# Designing a minibinder against cyclic pyranopterin monophosphate synthase

The binder covered a largely hydrophobic helical face of bacterial cyclic pyranopterin monophosphate synthase, edged by positive charges, along with a neighbouring loop and strand. Structures and outcomes here were all computed, and no affinity was measured.

Target sequence: MAEPLTHFDPSGAARMVAVTDKPETARAAVAEARVRMAPATLERIREGQIGKGDVLAVARLAAIAGAKQTPQLIPLCHPVRLTGIDVDFALEPELPGVRATVRVSAVDRTGPEMEAMTAAAAAALTIYDMCKAIDRGMTIESVYLVEKSGGKSGVWTRGDAP

Starting binder, 72 residues: GENDEYKKKIEEYAKEFDKVLKYYGPSDDETFLLIESVFNSVKNDGSDDGLEYRVRLMKFLIALYIDLRNGF

The binder's second and third helices lay against target Val58, Leu61, Ile64 and Ala65, flanked by target Arg60 and Lys68. Binder Asp67 formed a salt bridge with that lysine, and the backbone of binder Gly71 hydrogen-bonded to it. Each trial made replacements in the incumbent, the best binder so far, and was compared with it.

## Trial 1: T31V/L34N/L64V/L68F

Binder Thr31 grazed target Leu61 and Ile64. Binder Leu34 packed against target Arg60 and Leu61, Leu64 against target Leu61 and Ala65, and Leu68 against target Ile64 and Lys68. With all four replaced, computed binding fell sharply and no reliable pose emerged. Altering three packing leucines probably spoiled the fit, though no single replacement could be blamed.

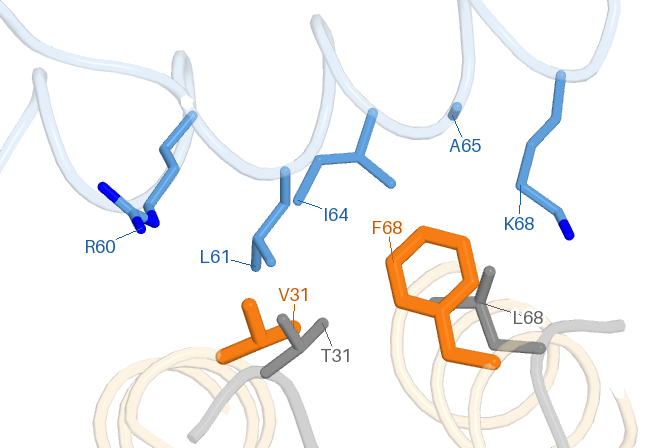
L68F and T31V near target Arg60, Leu61, Ile64, Ala65 and Lys68, with old side chains gray, new ones orange and target residues blue. These views use one predicted model apiece and draw its polar contacts as dashes; the description keeps to bonds found in a majority of the models.

## Trial 2: Y13N

Binder Tyr13, in the first helix, had no steady contact with the target. Asparagine there was predicted to impair binding. It made no steady contact either, but binder Gly71 lost its hydrogen bond to target Lys68. The tyrosine may have supported the binder's own fold.

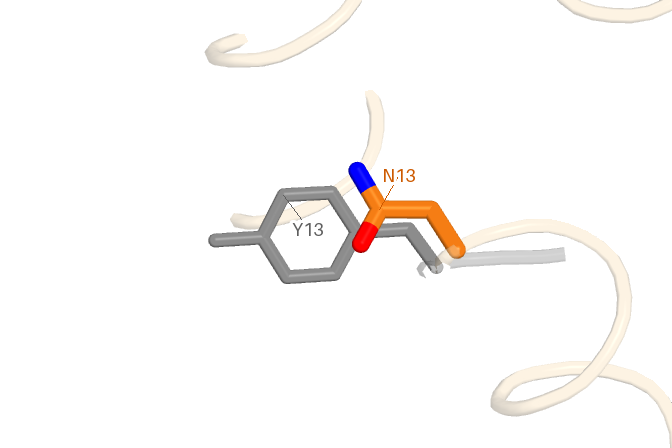
Y13N, with no target residue close enough to draw.

## Trial 3: L57S/F60M/L61F/L68F

In the binder's third helix, Leu57 rested on target Val58, Phe60 on target Leu61 and Ala65, and Leu68 on target Ile64 and Lys68. Binder Leu61 only brushed target Leu61. The variant came out far behind in the prediction, with its placement uncertain. Reshaping so much of one helix plausibly disrupted its match to the target.

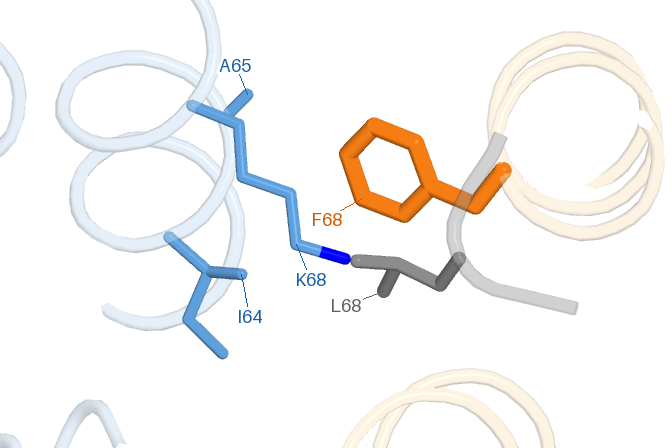
L68F beside target Ile64, Ala65 and Lys68.

## Trial 4: L34I/D45E/Y53F/L64Y

Binder Leu34 and Leu64 both packed on target Leu61, Tyr53 lightly touched target Met130, and Asp45 sat in a loop without a steady partner. These replacements were predicted to destabilize the complex severely, leaving no dependable pose. The two packing positions were the likeliest causes, but this trial could not separate them.

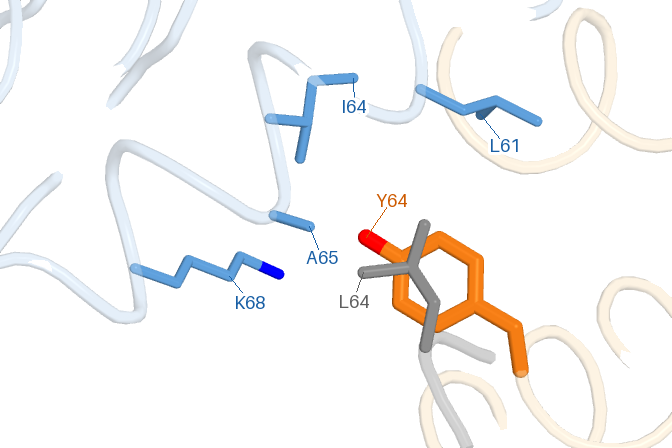
L64Y near target Leu61, Ile64, Ala65 and Lys68.

## Trial 5: L34F

Binder Leu34, in the second helix, lay against target Arg60 and Leu61. Phenylalanine was predicted to be very harmful, and the binder could no longer be placed with confidence. The rigid ring was perhaps too bulky for this spot.

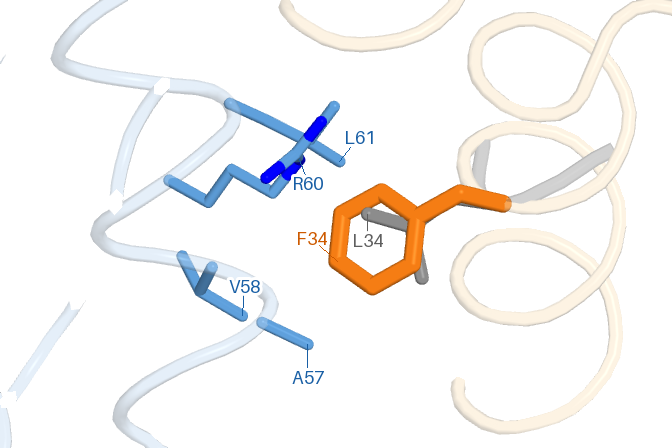
L34F laid onto the incumbent's pose, near target Ala57, Val58, Arg60 and Leu61.

## Trial 6: L57Y

Binder Leu57 packed against target Val58. With tyrosine in its place, computed binding went down. The ring still met the valine, so the contacts alone did not explain the loss.

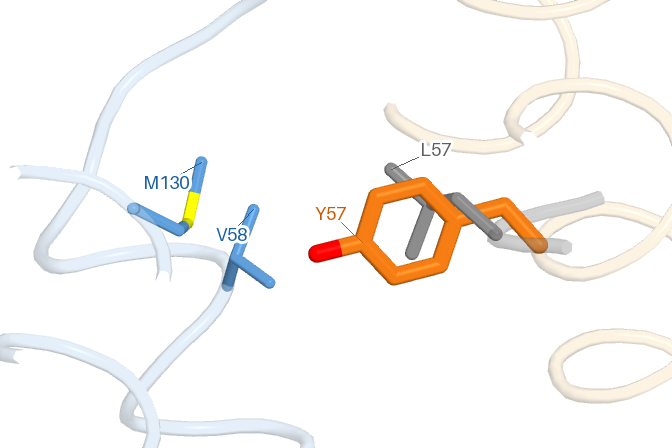
L57Y beside target Val58 and Met130.

## Trial 7: V38L/F60P/L64N/D67Q

Binder Val38, Phe60 and Leu64 all rested on target Leu61, while Asp67 paired with target Lys68. The prediction put this combination far behind and offered no trustworthy pose. Proline tends to break helices, asparagine suits oily surfaces poorly, and glutamine cannot form a salt bridge, so any of these could have contributed.

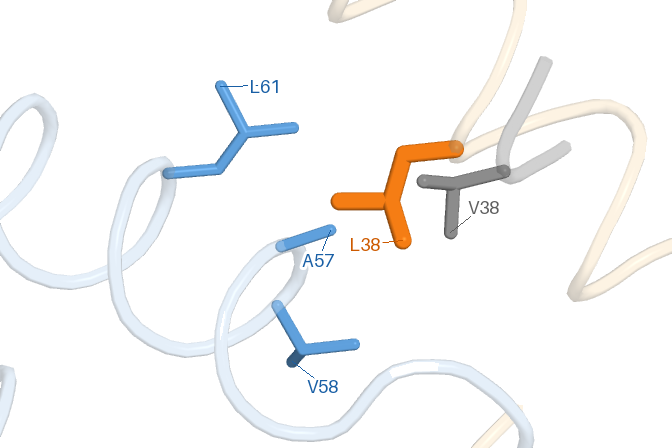
V38L near target Ala57, Val58 and Leu61.

## Trial 8: I35H/V38L/L68D/F72S

Binder Ile35 and Val38 touched target Leu61, and Leu68 touched target Ile64 and Lys68. The binder's terminal Phe72 lay across target Leu82, Thr83, Gly84 and Ile85. Computed binding dropped steeply, and no convincing arrangement remained. Trading three hydrophobic side chains for polar ones probably removed too much packing.

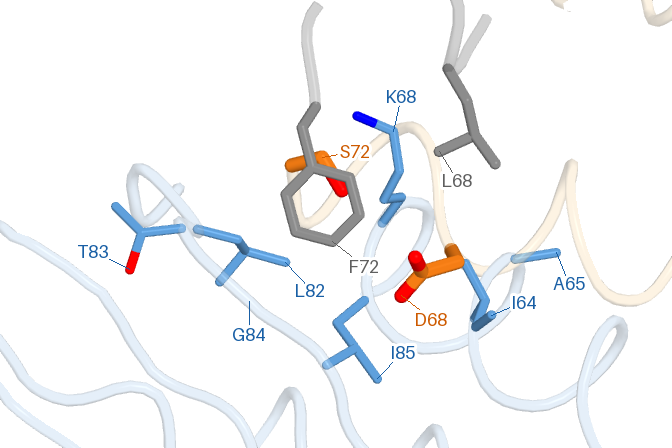
F72S and L68D laid onto the incumbent's pose, near target Ile64, Lys68 and Leu82 through Ile85.

## Trial 9: L57I/F60L/L61A/F72L

Binder Leu57 met target Val58, Phe60 covered target Leu61 and Ala65, and Phe72 covered the target's loop and strand. Binder Leu61 made only glancing contact. The set was predicted to impair binding greatly, and the pose became unreliable. All four positions stayed hydrophobic, suggesting that size and shape mattered too.

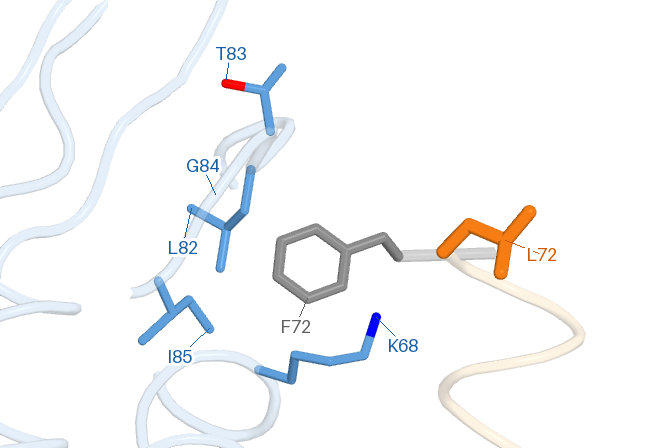
F72L laid onto the incumbent's pose, near target Lys68 and Leu82 through Ile85.

## Trial 10: L34V/D45N/L68M/F72L

Binder Leu34 packed on target Arg60 and Leu61, Leu68 on target Ile64 and Lys68, and Phe72 on target Leu82 through Ile85. Binder Asp45 had no steady partner. A large destabilization was predicted, with no well-defined pose. Modest changes in shape may have added up, although their shares were unknown.

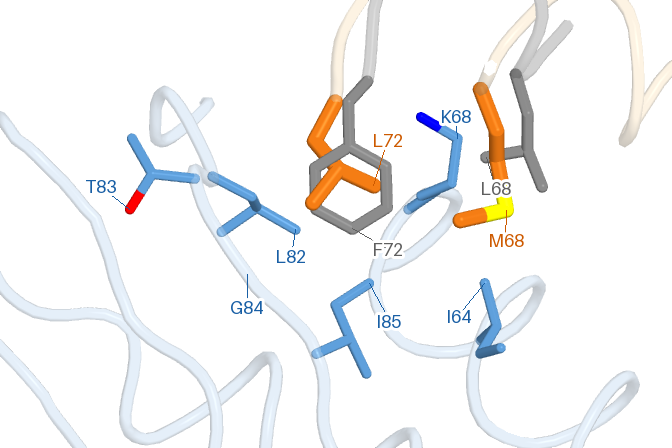
F72L and L68M near target Ile64, Lys68 and Leu82 through Ile85.

## Trial 11: L64Y

Binder Leu64 sat over target Leu61 and Ala65 in the middle of the interface. Tyrosine alone sent computed binding far down and left the placement in doubt. Its ring probably lacked room against the target helix. This replacement could have been enough to account for trial 4.

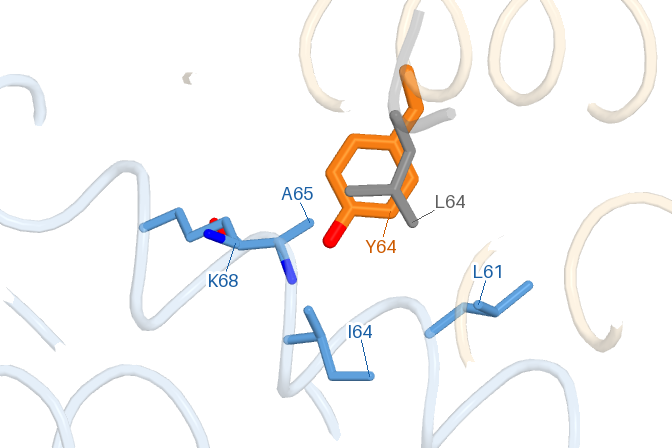
L64Y beside target Leu61, Ile64, Ala65 and Lys68.

## Trial 12: L64I

The same binder leucine, packed on target Leu61 and Ala65, became its isomer isoleucine. This too was predicted to be very harmful, and no credible pose was found. Isoleucine branches nearer the backbone, so the site appeared to need leucine's shape as well as its hydrophobicity.

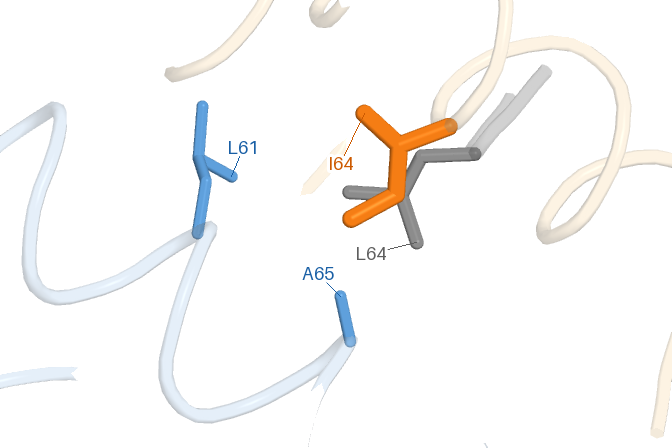
L64I beside target Leu61 and Ala65.

## Trial 13: L34E

Binder Leu34, against target Arg60 and Leu61, was exchanged for glutamate. The variant came out ahead in the prediction and became the incumbent. Glu34 formed a salt bridge with target Arg60 in place of the leucine's packing. A flexible acid apparently suited this charged edge. The asparagine, isoleucine, phenylalanine and valine tried earlier all lacked that charge, though only phenylalanine had been tested alone.

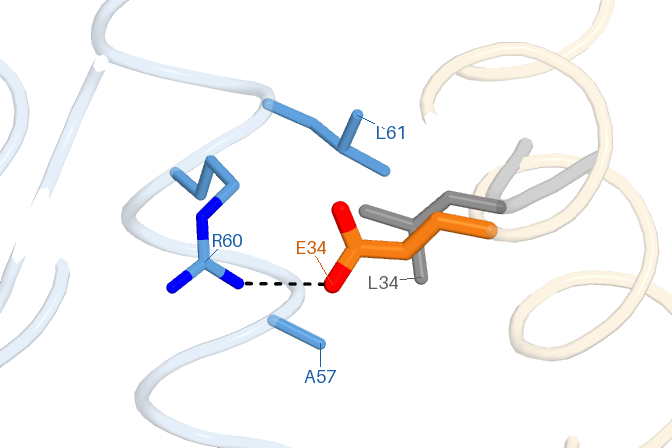
L34E near target Ala57, Arg60 and Leu61.

## Trial 14: A14T/G46P/G50D/R54K

Binder Ala14 lay in the first helix, Gly46 and Gly50 in a loop, and Arg54 in the third helix, none in steady contact with the target. Together the replacements were predicted to improve binding, and they were carried forward with Glu34. Among the new residues only Asp50 reached the target, just grazing its Lys52. Charge attraction or a stiffer loop with fewer glycines might have helped, but no replacement was isolated.

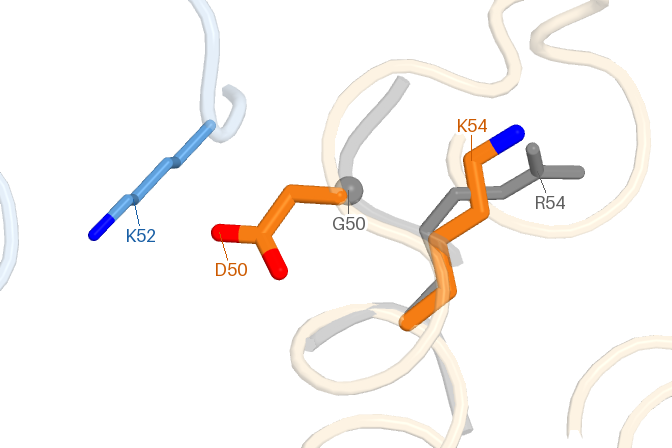
G50D and R54K near target Lys52.

## Trial 15: L68R

Binder Leu68 packed against target Ile64 and Lys68. Arginine was predicted to destabilize the complex greatly. It kept only a faint touch on target Ile64, and binder Gly71 lost its hydrogen bond to target Lys68. Binder Val38 regained packing on target Leu61, which the incumbent lacked, without making up the loss. Lost hydrophobic packing, perhaps worsened by repulsion from the lysine, was the likely cause.

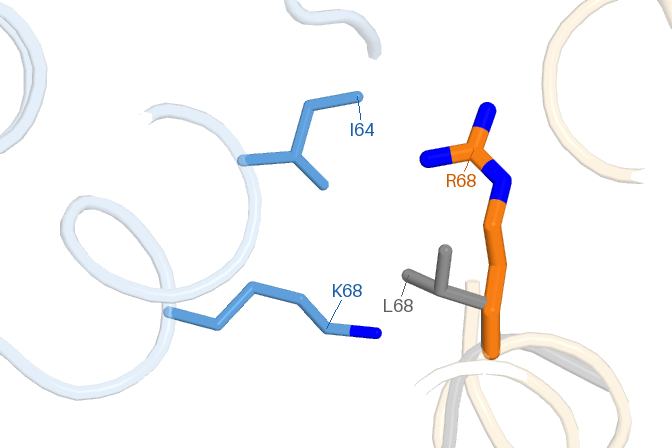
L68R beside target Ile64 and Lys68.

## Trial 16: E2D/Y6K/T14V/E16K

Binder Glu2, Tyr6, Thr14 and Glu16 belonged to the first helix and had no steady target contacts. Replacing them was predicted to be harmless but no real help, so the incumbent stayed. The new side chains also stayed clear of the target, which probably explained the tolerance.

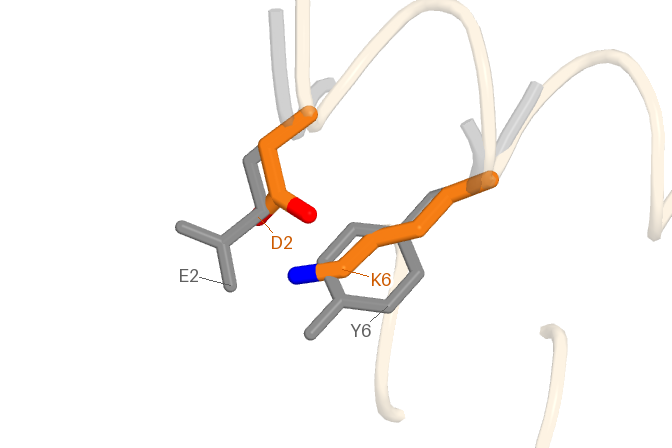
E2D and Y6K, with no target residue close enough to draw.

## The resulting design

The best design came from trial 14 and carried A14T/L34E/G46P/G50D/R54K. It finished far ahead of the starting binder in the prediction, with a confidently modelled interface. Binder Glu34 paired with target Arg60 and packed on target Ala57, while the unchanged binder Tyr53 now rested on target Lys52 and Met130.

Final sequence: GENDEYKKKIEEYTKEFDKVLKYYGPSDDETFLEIESVFNSVKNDPSDDDLEYKVRLMKFLIALYIDLRNGF

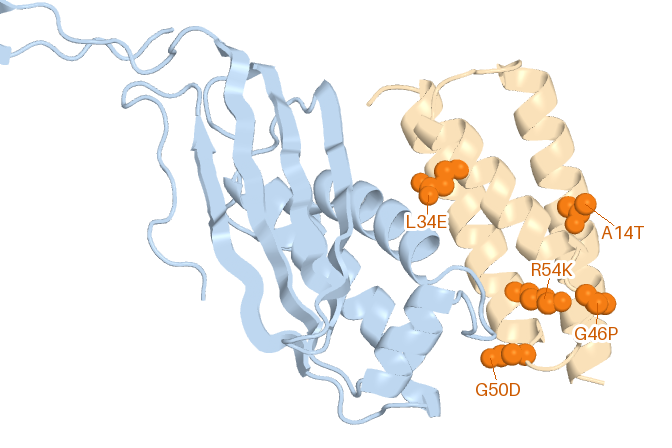
The final complex, with the target pale blue, the binder pale orange and side chains that differ from the start as orange spheres.

## What this target wants from a binder

The predictions favored a closely fitted hydrophobic centre. Binder Ile35, Phe60 and Leu64 covered target Leu61, with the latter two also reaching target Ala65. Position 64 did best with leucine, tolerating neither tyrosine nor isoleucine. On either side, leucine was preferred to tyrosine at binder position 57, against target Val58, and to arginine at position 68, against target Ile64 and Lys68. Binder Phe72 covered the target's loop and strand, although it, Ile35 and Phe60 were never replaced alone.

At the positive edges, the predictions favored acids: glutamate at binder position 34 for target Arg60, and the retained Asp67 for target Lys68, which also bonded to the backbone of binder Gly71. They argued against a bulky ring at binder position 34, a positive charge at 68, and changing several packing residues at once. Positions away from the interface offered more freedom, but the predicted cost of Y13N showed that even these needed care.